User: The target is a jacalin-like lectin domain protein from an unclassified Methanothrix.

Target sequence: MARRLLRALMALIFLLQLTGSGLGDSAQTYRLGPSGGFGGSHFMDDPIPAGAHISKVVIHAGDYIDSIQLVYETADHAQIPLNRHGGTGGGVYEFVLGEGESIREIRGRCGDVVDSIQIATASTTSPAYGGPGGSREFVYQIPPGLELVGLWGQSGELLDALGIVLRPK

Starting minibinder: DEEVKNEALEFALNVQHYAIQNEGKEIDEEILEKFIAKAKEIKRKLEKLEDENREAYLEAIEDIQEFLEEQLEKARQ

Folding the sequences together gives this model.
Amino acid sequence: MARRLLRALMALIFLLQLTGSGLGDSAQTYRLGPSGGFGGSHFMDDPIPAGAHISKVVIHAGDYIDSIQLVYETADHAQIPLNRHGGTGGGVYEFVLGEGESIREIRGRCGDVVDSIQIATASTTSPAYGGPGGSREFVYQIPPGLELVGLWGQSGELLDALGIVLRPK
Amino acid sequence: DEEVKNEALEFALNVQHYAIQNEGKEIDEEILEKFIAKAKEIKRKLEKLEDENREAYLEAIEDIQEFLEEQLEKARQ
């Protein structure tokens, strides 16, 4: 089913890369989502710089997702946190990416807020962070020609809604 | 020219995401009709593209449109 769509998407990514102008910090970004409710305030990460990569995800969670934060690593191996989206309640969890690993999927459950998040790479799947609630599922799959460069959504004391920001590699 | 190429990629990404989100579920006819209309709009813009790969862009969007039309036929049965 979705394989025909993925093939067409991959063709378009390839064709766009042939223009030679889709690389670097000025490349067009694409957003998916957000998933969740309308509470809190709008947030959107600035895309990480070219040559950087996401090295860690920090999550505060209890019965819900309290907050999510991306950390990126520069070419010089500095660890640079992006903004924390949400509050500091719950327990603290870290999903650390290994060498050459990239996030391929973010999924979970939501309703008026984001109830749970689970993160996967090609080789590793995190525990599901958060609680069992939420009437809706969300699944963000990141195709091989695109990379995660930021998050967007709504947040306050909790993570109210979560989306992703993608850029061609 | 770059704007329609980005629009095509964004459209394909959105359709792919929708399909993943709704795998195994009945697909809303109204949403399918809106996606099909968007595919046609993008194809009209691509027809004007002055790029050696114009036909390849058109073919990709046509494949997506055909998939969507197949889903719409299933939903109406």

Expert: Every structure and outcome here is a model's prediction, not an experimental result.

User: In the first round, what is the expected effect of Q21→H + Y57→V on the minibinder?

Expert: It is expected to diminish binding greatly, so the start remains the reference. Q21, on the binder's first helix, hydrogen-bonds to the backbone of target strand residues E137 and V139; histidine reaches only E137. On the third helix, valine keeps target L12 but loses tyrosine's packing and backbone hydrogen bond with L15. Either loss could be responsible.

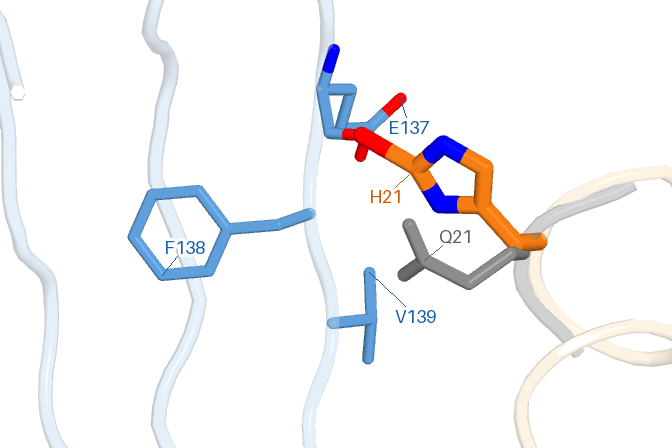
Q21→H beside target E137, F138 and V139, with the old side chain gray, the new one orange and the target blue. The close-ups each come from a single predicted structure, whose polar contacts are dashed; only those that persist from model to model count as bonds in the text.

User: What happens with N6→Q + E10→A + E70→N?

Expert: Predicted binding stays put, as does the reference. Glutamine loses N6's hydrogen bond to target Y30, while alanine still touches that ring. E70's salt bridge to target R4 disappears, but binder E66 forms one instead, perhaps compensating.

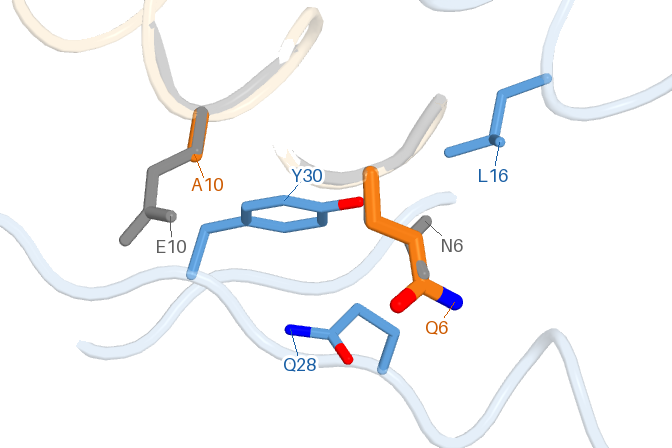
N6→Q and E10→A near target Q28 and Y30.

User: Is L13→S + E70→Q an upgrade?

Expert: No, a large predicted downgrade, and the binder can no longer be placed reliably. Its L13 normally nestles among target L9, Y30, L32, P143, L146 and L166. Small, polar serine would leave that hydrophobic pocket unfilled, the likelier cause, since the previous round tolerates losing E70.

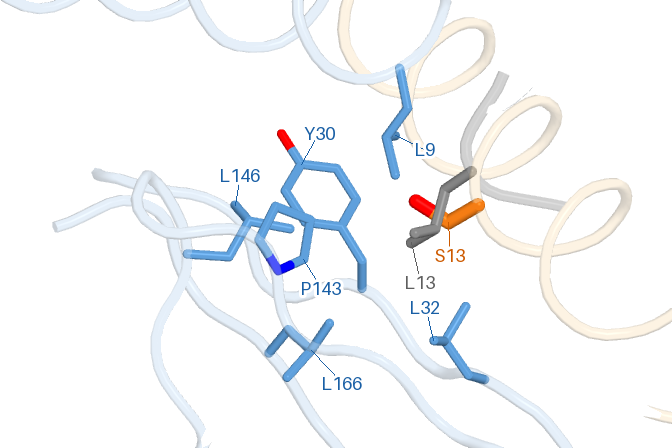
L13→S among target L9, Y30, L32, P143, L146 and L166.

User: Does Y57→F make a better or a worse binder?

Expert: Neither; it is predicted to stay comparable, and is not kept. The ring still lies against target L12 and L15, so tyrosine's hydrogen bond to the L15 backbone appears dispensable.

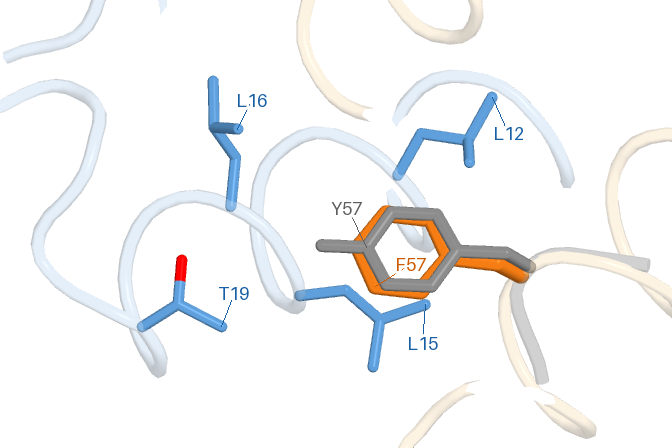
Y57→F beside target L12, L15 and L16.

User: L13→Y + F67→H would impair recognition of the target. True?

Expert: True, predicted recognition is severely impaired, with no dependable binding arrangement. Tyrosine may be too bulky and polar for leucine's pocket. Histidine also replaces a hydrophobic third-helix ring lying against target M1, R4 and L5, so the blame cannot be divided.

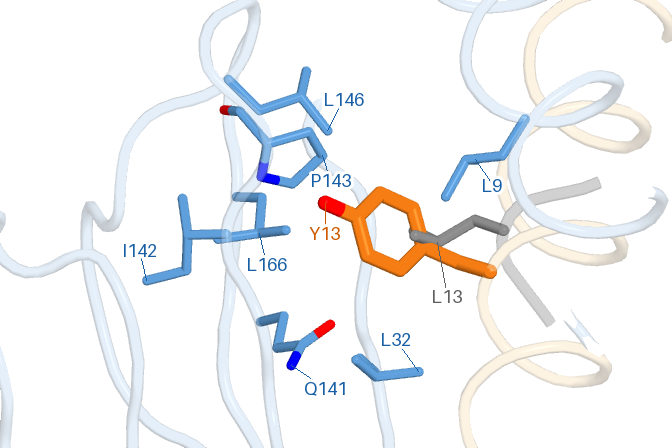
L13→Y near target L9, L32, P143, L146 and L166.

User: What should I expect from N6→H + Y57→W?

Expert: They are expected to enhance binding, and this becomes the reference. Histidine preserves the contact with target Q28 and the hydrogen bond to Y30, and adds L16. Tryptophan gives up the backbone bond but spans target L12, L15 and L16. Broader coverage of these helical leucines probably helps, though neither substitution is tested alone.

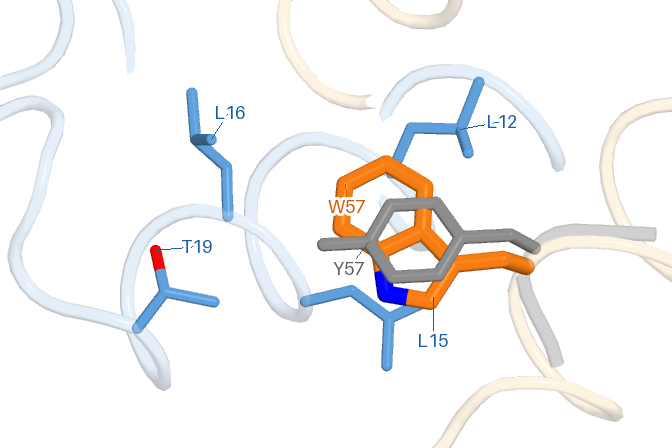
Y57→W against target L12, L15 and L16.

User: What happens to binding with Q16→H?

Expert: Predicted binding increases, and H16 joins the reference. In the preceding design, this first-helix glutamine touches target L5 and L9; histidine reaches L6 as well. Its flat ring plausibly fits the leucines better than a flexible amide does.

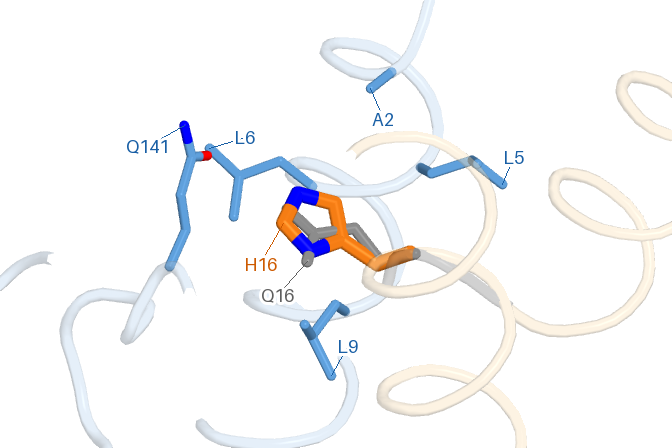
Q16→H beside target L5, L6 and L9.

User: Would W57→F + I64→M be an upgrade?

Expert: No, the prediction is a downgrade, so neither is kept. Phenylalanine loses target L16, while methionine retains isoleucine's third-helix contacts with target L5 and A8. That points toward the smaller ring, although methionine's flexibility could also cost something.

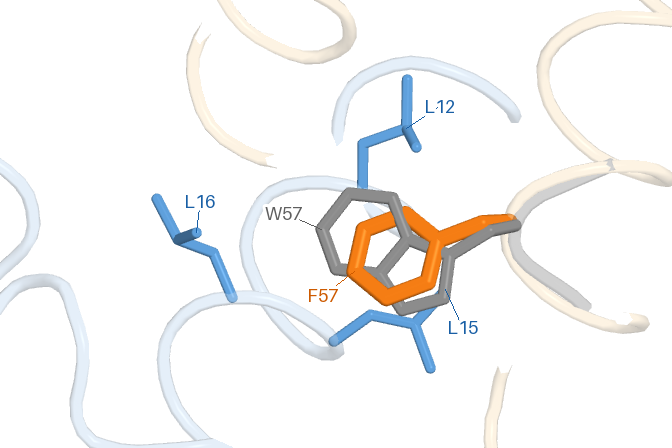
W57→F near target L12, L15 and L16.

User: Better or worse with A19→P + F67→R + E70→N?

Expert: A much worse binder, by prediction. Binder A19 only grazes the target, but proline is liable to distort the first helix. Arginine at 67 loses target M1 and brings positive charge close to R4, just as E70's salt bridge is removed. Binder L13 also loses part of its pocket.

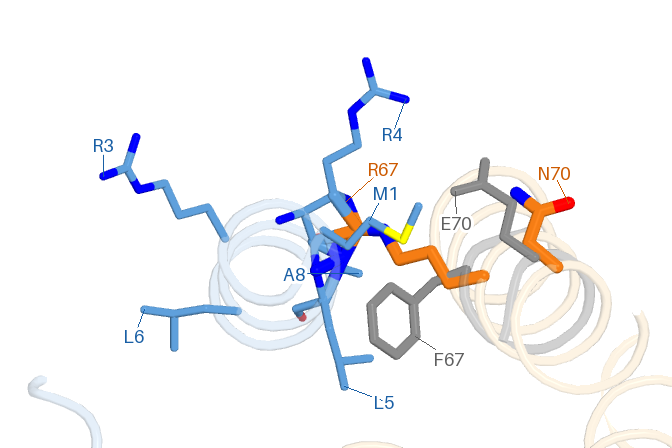
F67→R and E70→N near target M1, R4 and L5.

User: Is it true that A12→I + I64→F + F67→M would impair recognition?

Expert: True in the model, so the reference stands. Isoleucine on the first helix adds target L12 to its L9 contact, but phenylalanine at 64 loses target A8 and methionine at 67 loses M1. New contacts appear elsewhere, yet the extra bulk may fit the target helix less well.

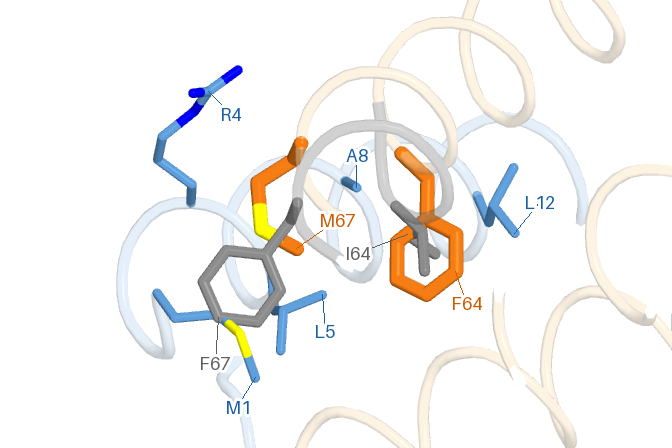
F67→M and I64→F along target M1, R4, L5 and A8.

User: What is the expected effect of A8→I + N14→W?

Expert: Binding is expected to diminish. Both first-helix positions start with only glancing contact. Isoleucine now meets target L12, while tryptophan touches L32 and hydrogen-bonds to the R31 backbone. However, binder A12 loses target L9 and binder F67 loses R4, suggesting that the additions disturb existing packing.

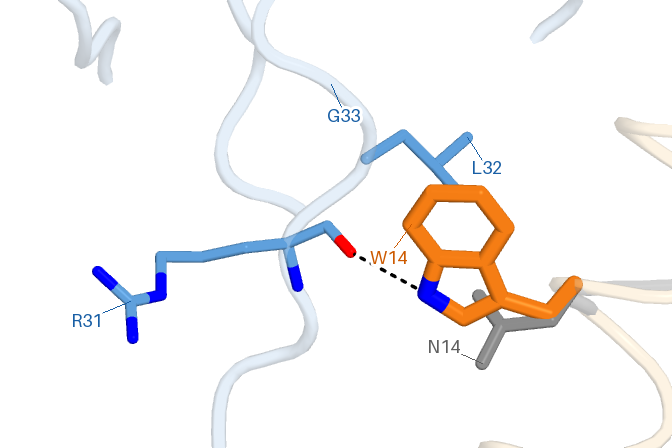
N14→W beside target R31, L32 and G33.

User: What happens if E2→Y + E66→Y go in?

Expert: Modelled binding holds steady, and neither is adopted. Position 2, at the start of the binder, loses its contact with target S21, and position 66 still only brushes R4. Neither ring finds a surface to settle on.

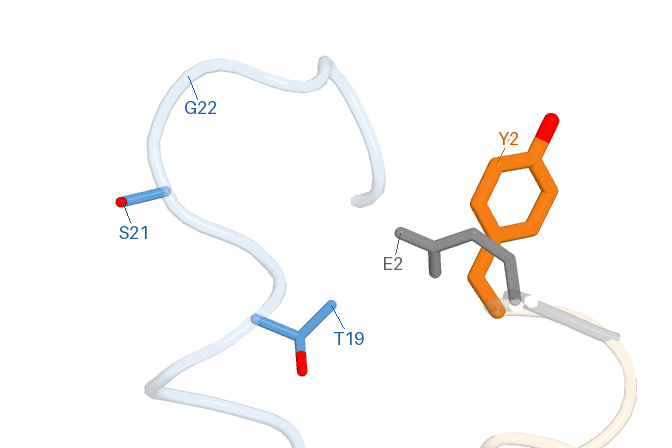
E2→Y near target T19, S21 and G22.

User: Is H6→F + I64→A an upgrade?

Expert: No, a predicted downgrade. Phenylalanine touches target Q28 and Y30 but gives up L16 and the hydrogen bond. Alanine hardly reaches target L5 and A8. Since the second round tolerates losing that hydrogen bond, reduced hydrophobic packing is the likelier explanation.

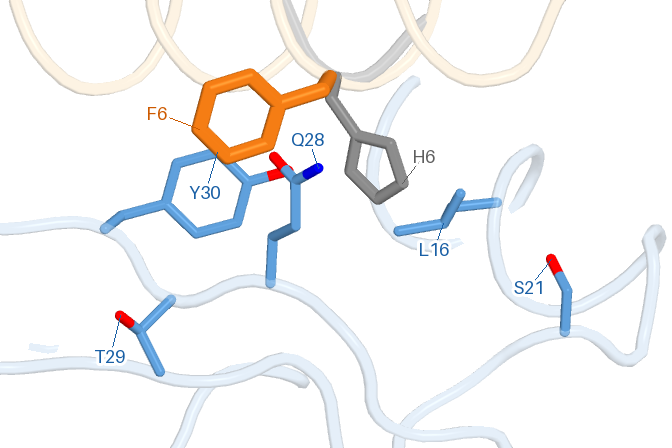
H6→F near target L16, Q28 and Y30.

User: Does A8→M + D63→L give a better or a worse binder?

Expert: A far worse one is predicted. Methionine reaches target L12, while leucine on the third helix loses aspartate's faint contact with target R4 and A8. As with isoleucine at 8, binder A12 and F67 lose target L9 and R4 respectively. That hints at crowding, although position 8 never changes alone.

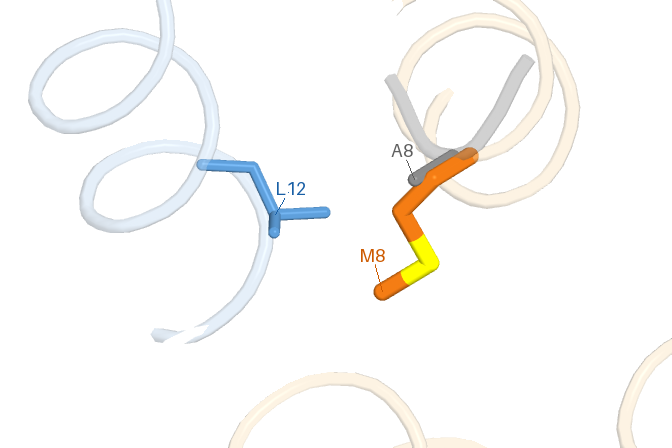
A8→M beside target L12.

User: E66→D would impair recognition. True?

Expert: Not true; predicted recognition stays steady, and the reference keeps E66. Both acids lie at the fringe of target R4, so shortening the side chain changes little.

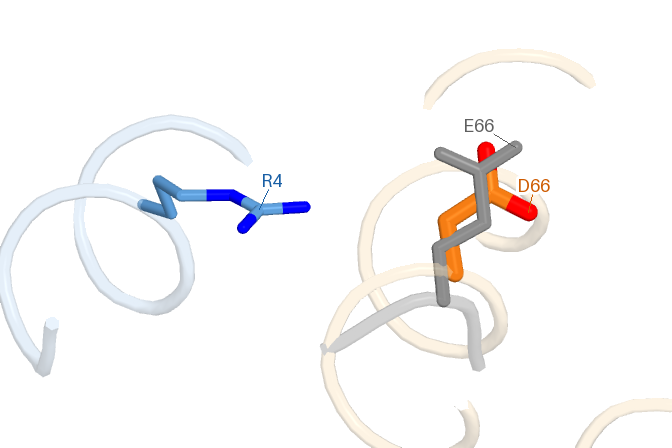
E66→D near target R4.

User: What effect is expected from E2→L + I27→L + F67→V?

Expert: They are expected to enhance binding, and all three enter the reference. Leucine at 2 trades target S21 for light contact with L16 and T19. In a binder loop, L27 reaches target M1, which isoleucine does not steadily touch. Valine keeps phenylalanine's partners, M1, R4 and L5. Binder A19 now meets target M1 and A2, and binder K5 hydrogen-bonds to T19. The smaller valine may let the target's N-terminus settle closer, but no substitution earns individual credit.

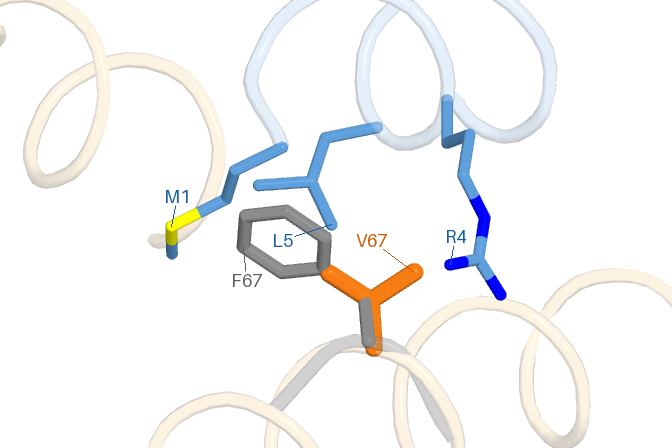
F67→V against target M1, R4 and L5.

User: What happens with L9→K in the binder?

Expert: Predicted binding drops sharply, so leucine stays. It sits on the first helix against target L12, I13 and Y30. Lysine instead forms a salt bridge with target D25 and a hydrogen bond to T19, and the binder shifts. These polar gains apparently cannot repay the disruption of a hydrophobic patch.

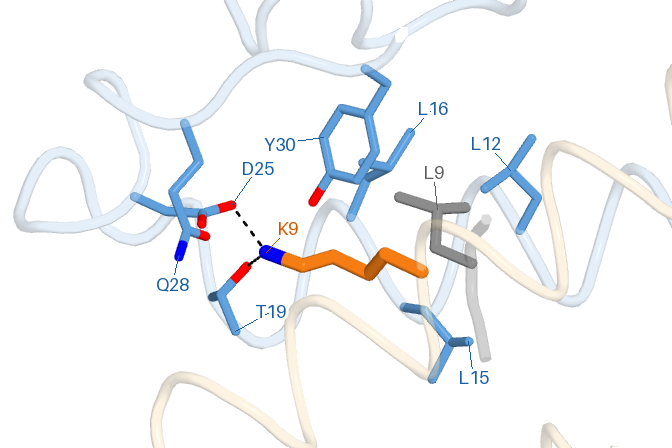
L9→K among target L12, L15, L16, T19, D25 and Y30.

User: Is L2→I an upgrade?

Expert: No, more of a sidegrade in the prediction, so L2 remains. Both side chains merely skim target L16 and T19, where their shape seems to matter little.

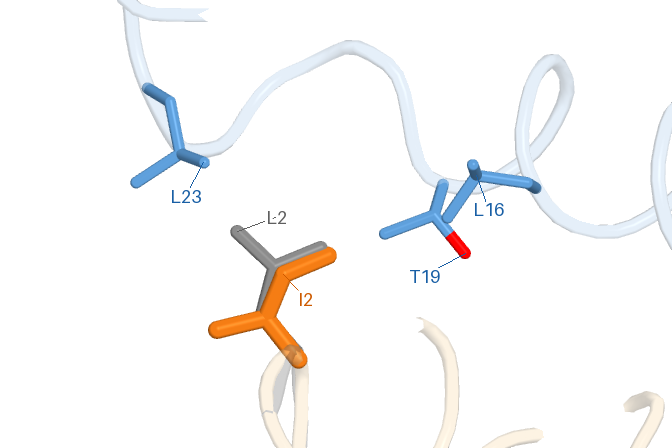
L2→I near target L16, T19 and L23.

User: Which design is best overall, and what does this target want?

Expert: The best carries E2→L + N6→H + Q16→H + I27→L + Y57→W + F67→V. It is predicted to bind far better than the start, with a confidently modelled interface.

Final sequence: DLEVKHEALEFALNVHHYAIQNEGKELDEEILEKFIAKAKEIKRKLEKLEDENREAWLEAIEDIQEVLEEQLEKARQ

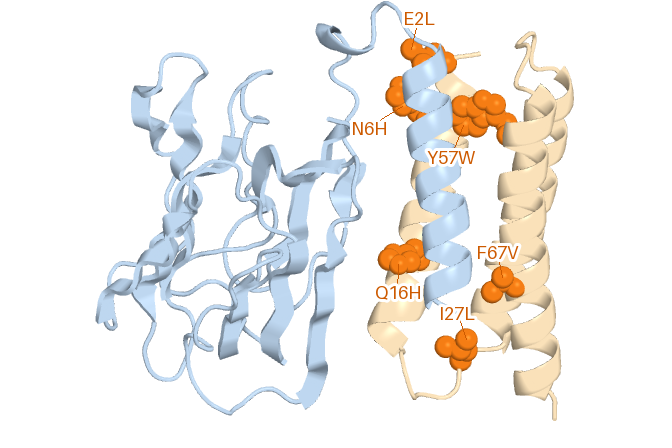
The final complex, with the target pale blue, the binder pale orange and side chains that differ from the start as orange spheres.

The predictions favor well-fitted hydrophobic packing along the target's leucine-rich N-terminal helix and the pocket beside it. On the binder's first helix, that means leucine at 9 and 13, and histidine at 16 against target L5, L6 and L9. Histidine also suits position 6, while Q21 and H17 hydrogen-bond to the backbone of the target strand around V139.

On the third helix, they favor tryptophan at 57 across target L12, L15 and L16, and isoleucine at 64. Valine suffices at 67, joining loop residue L27 around target M1. Binder positions 2 and 66 are tolerant, and E70's salt bridge appears replaceable.

The predictions argue against charge at binder position 9 and, less surely because substitutions come together, against serine or tyrosine at 13, bulk at 8, alanine at 64, proline in the first helix and positive charge beside target R4. New contacts seem to help only when the existing hydrophobic fit survives.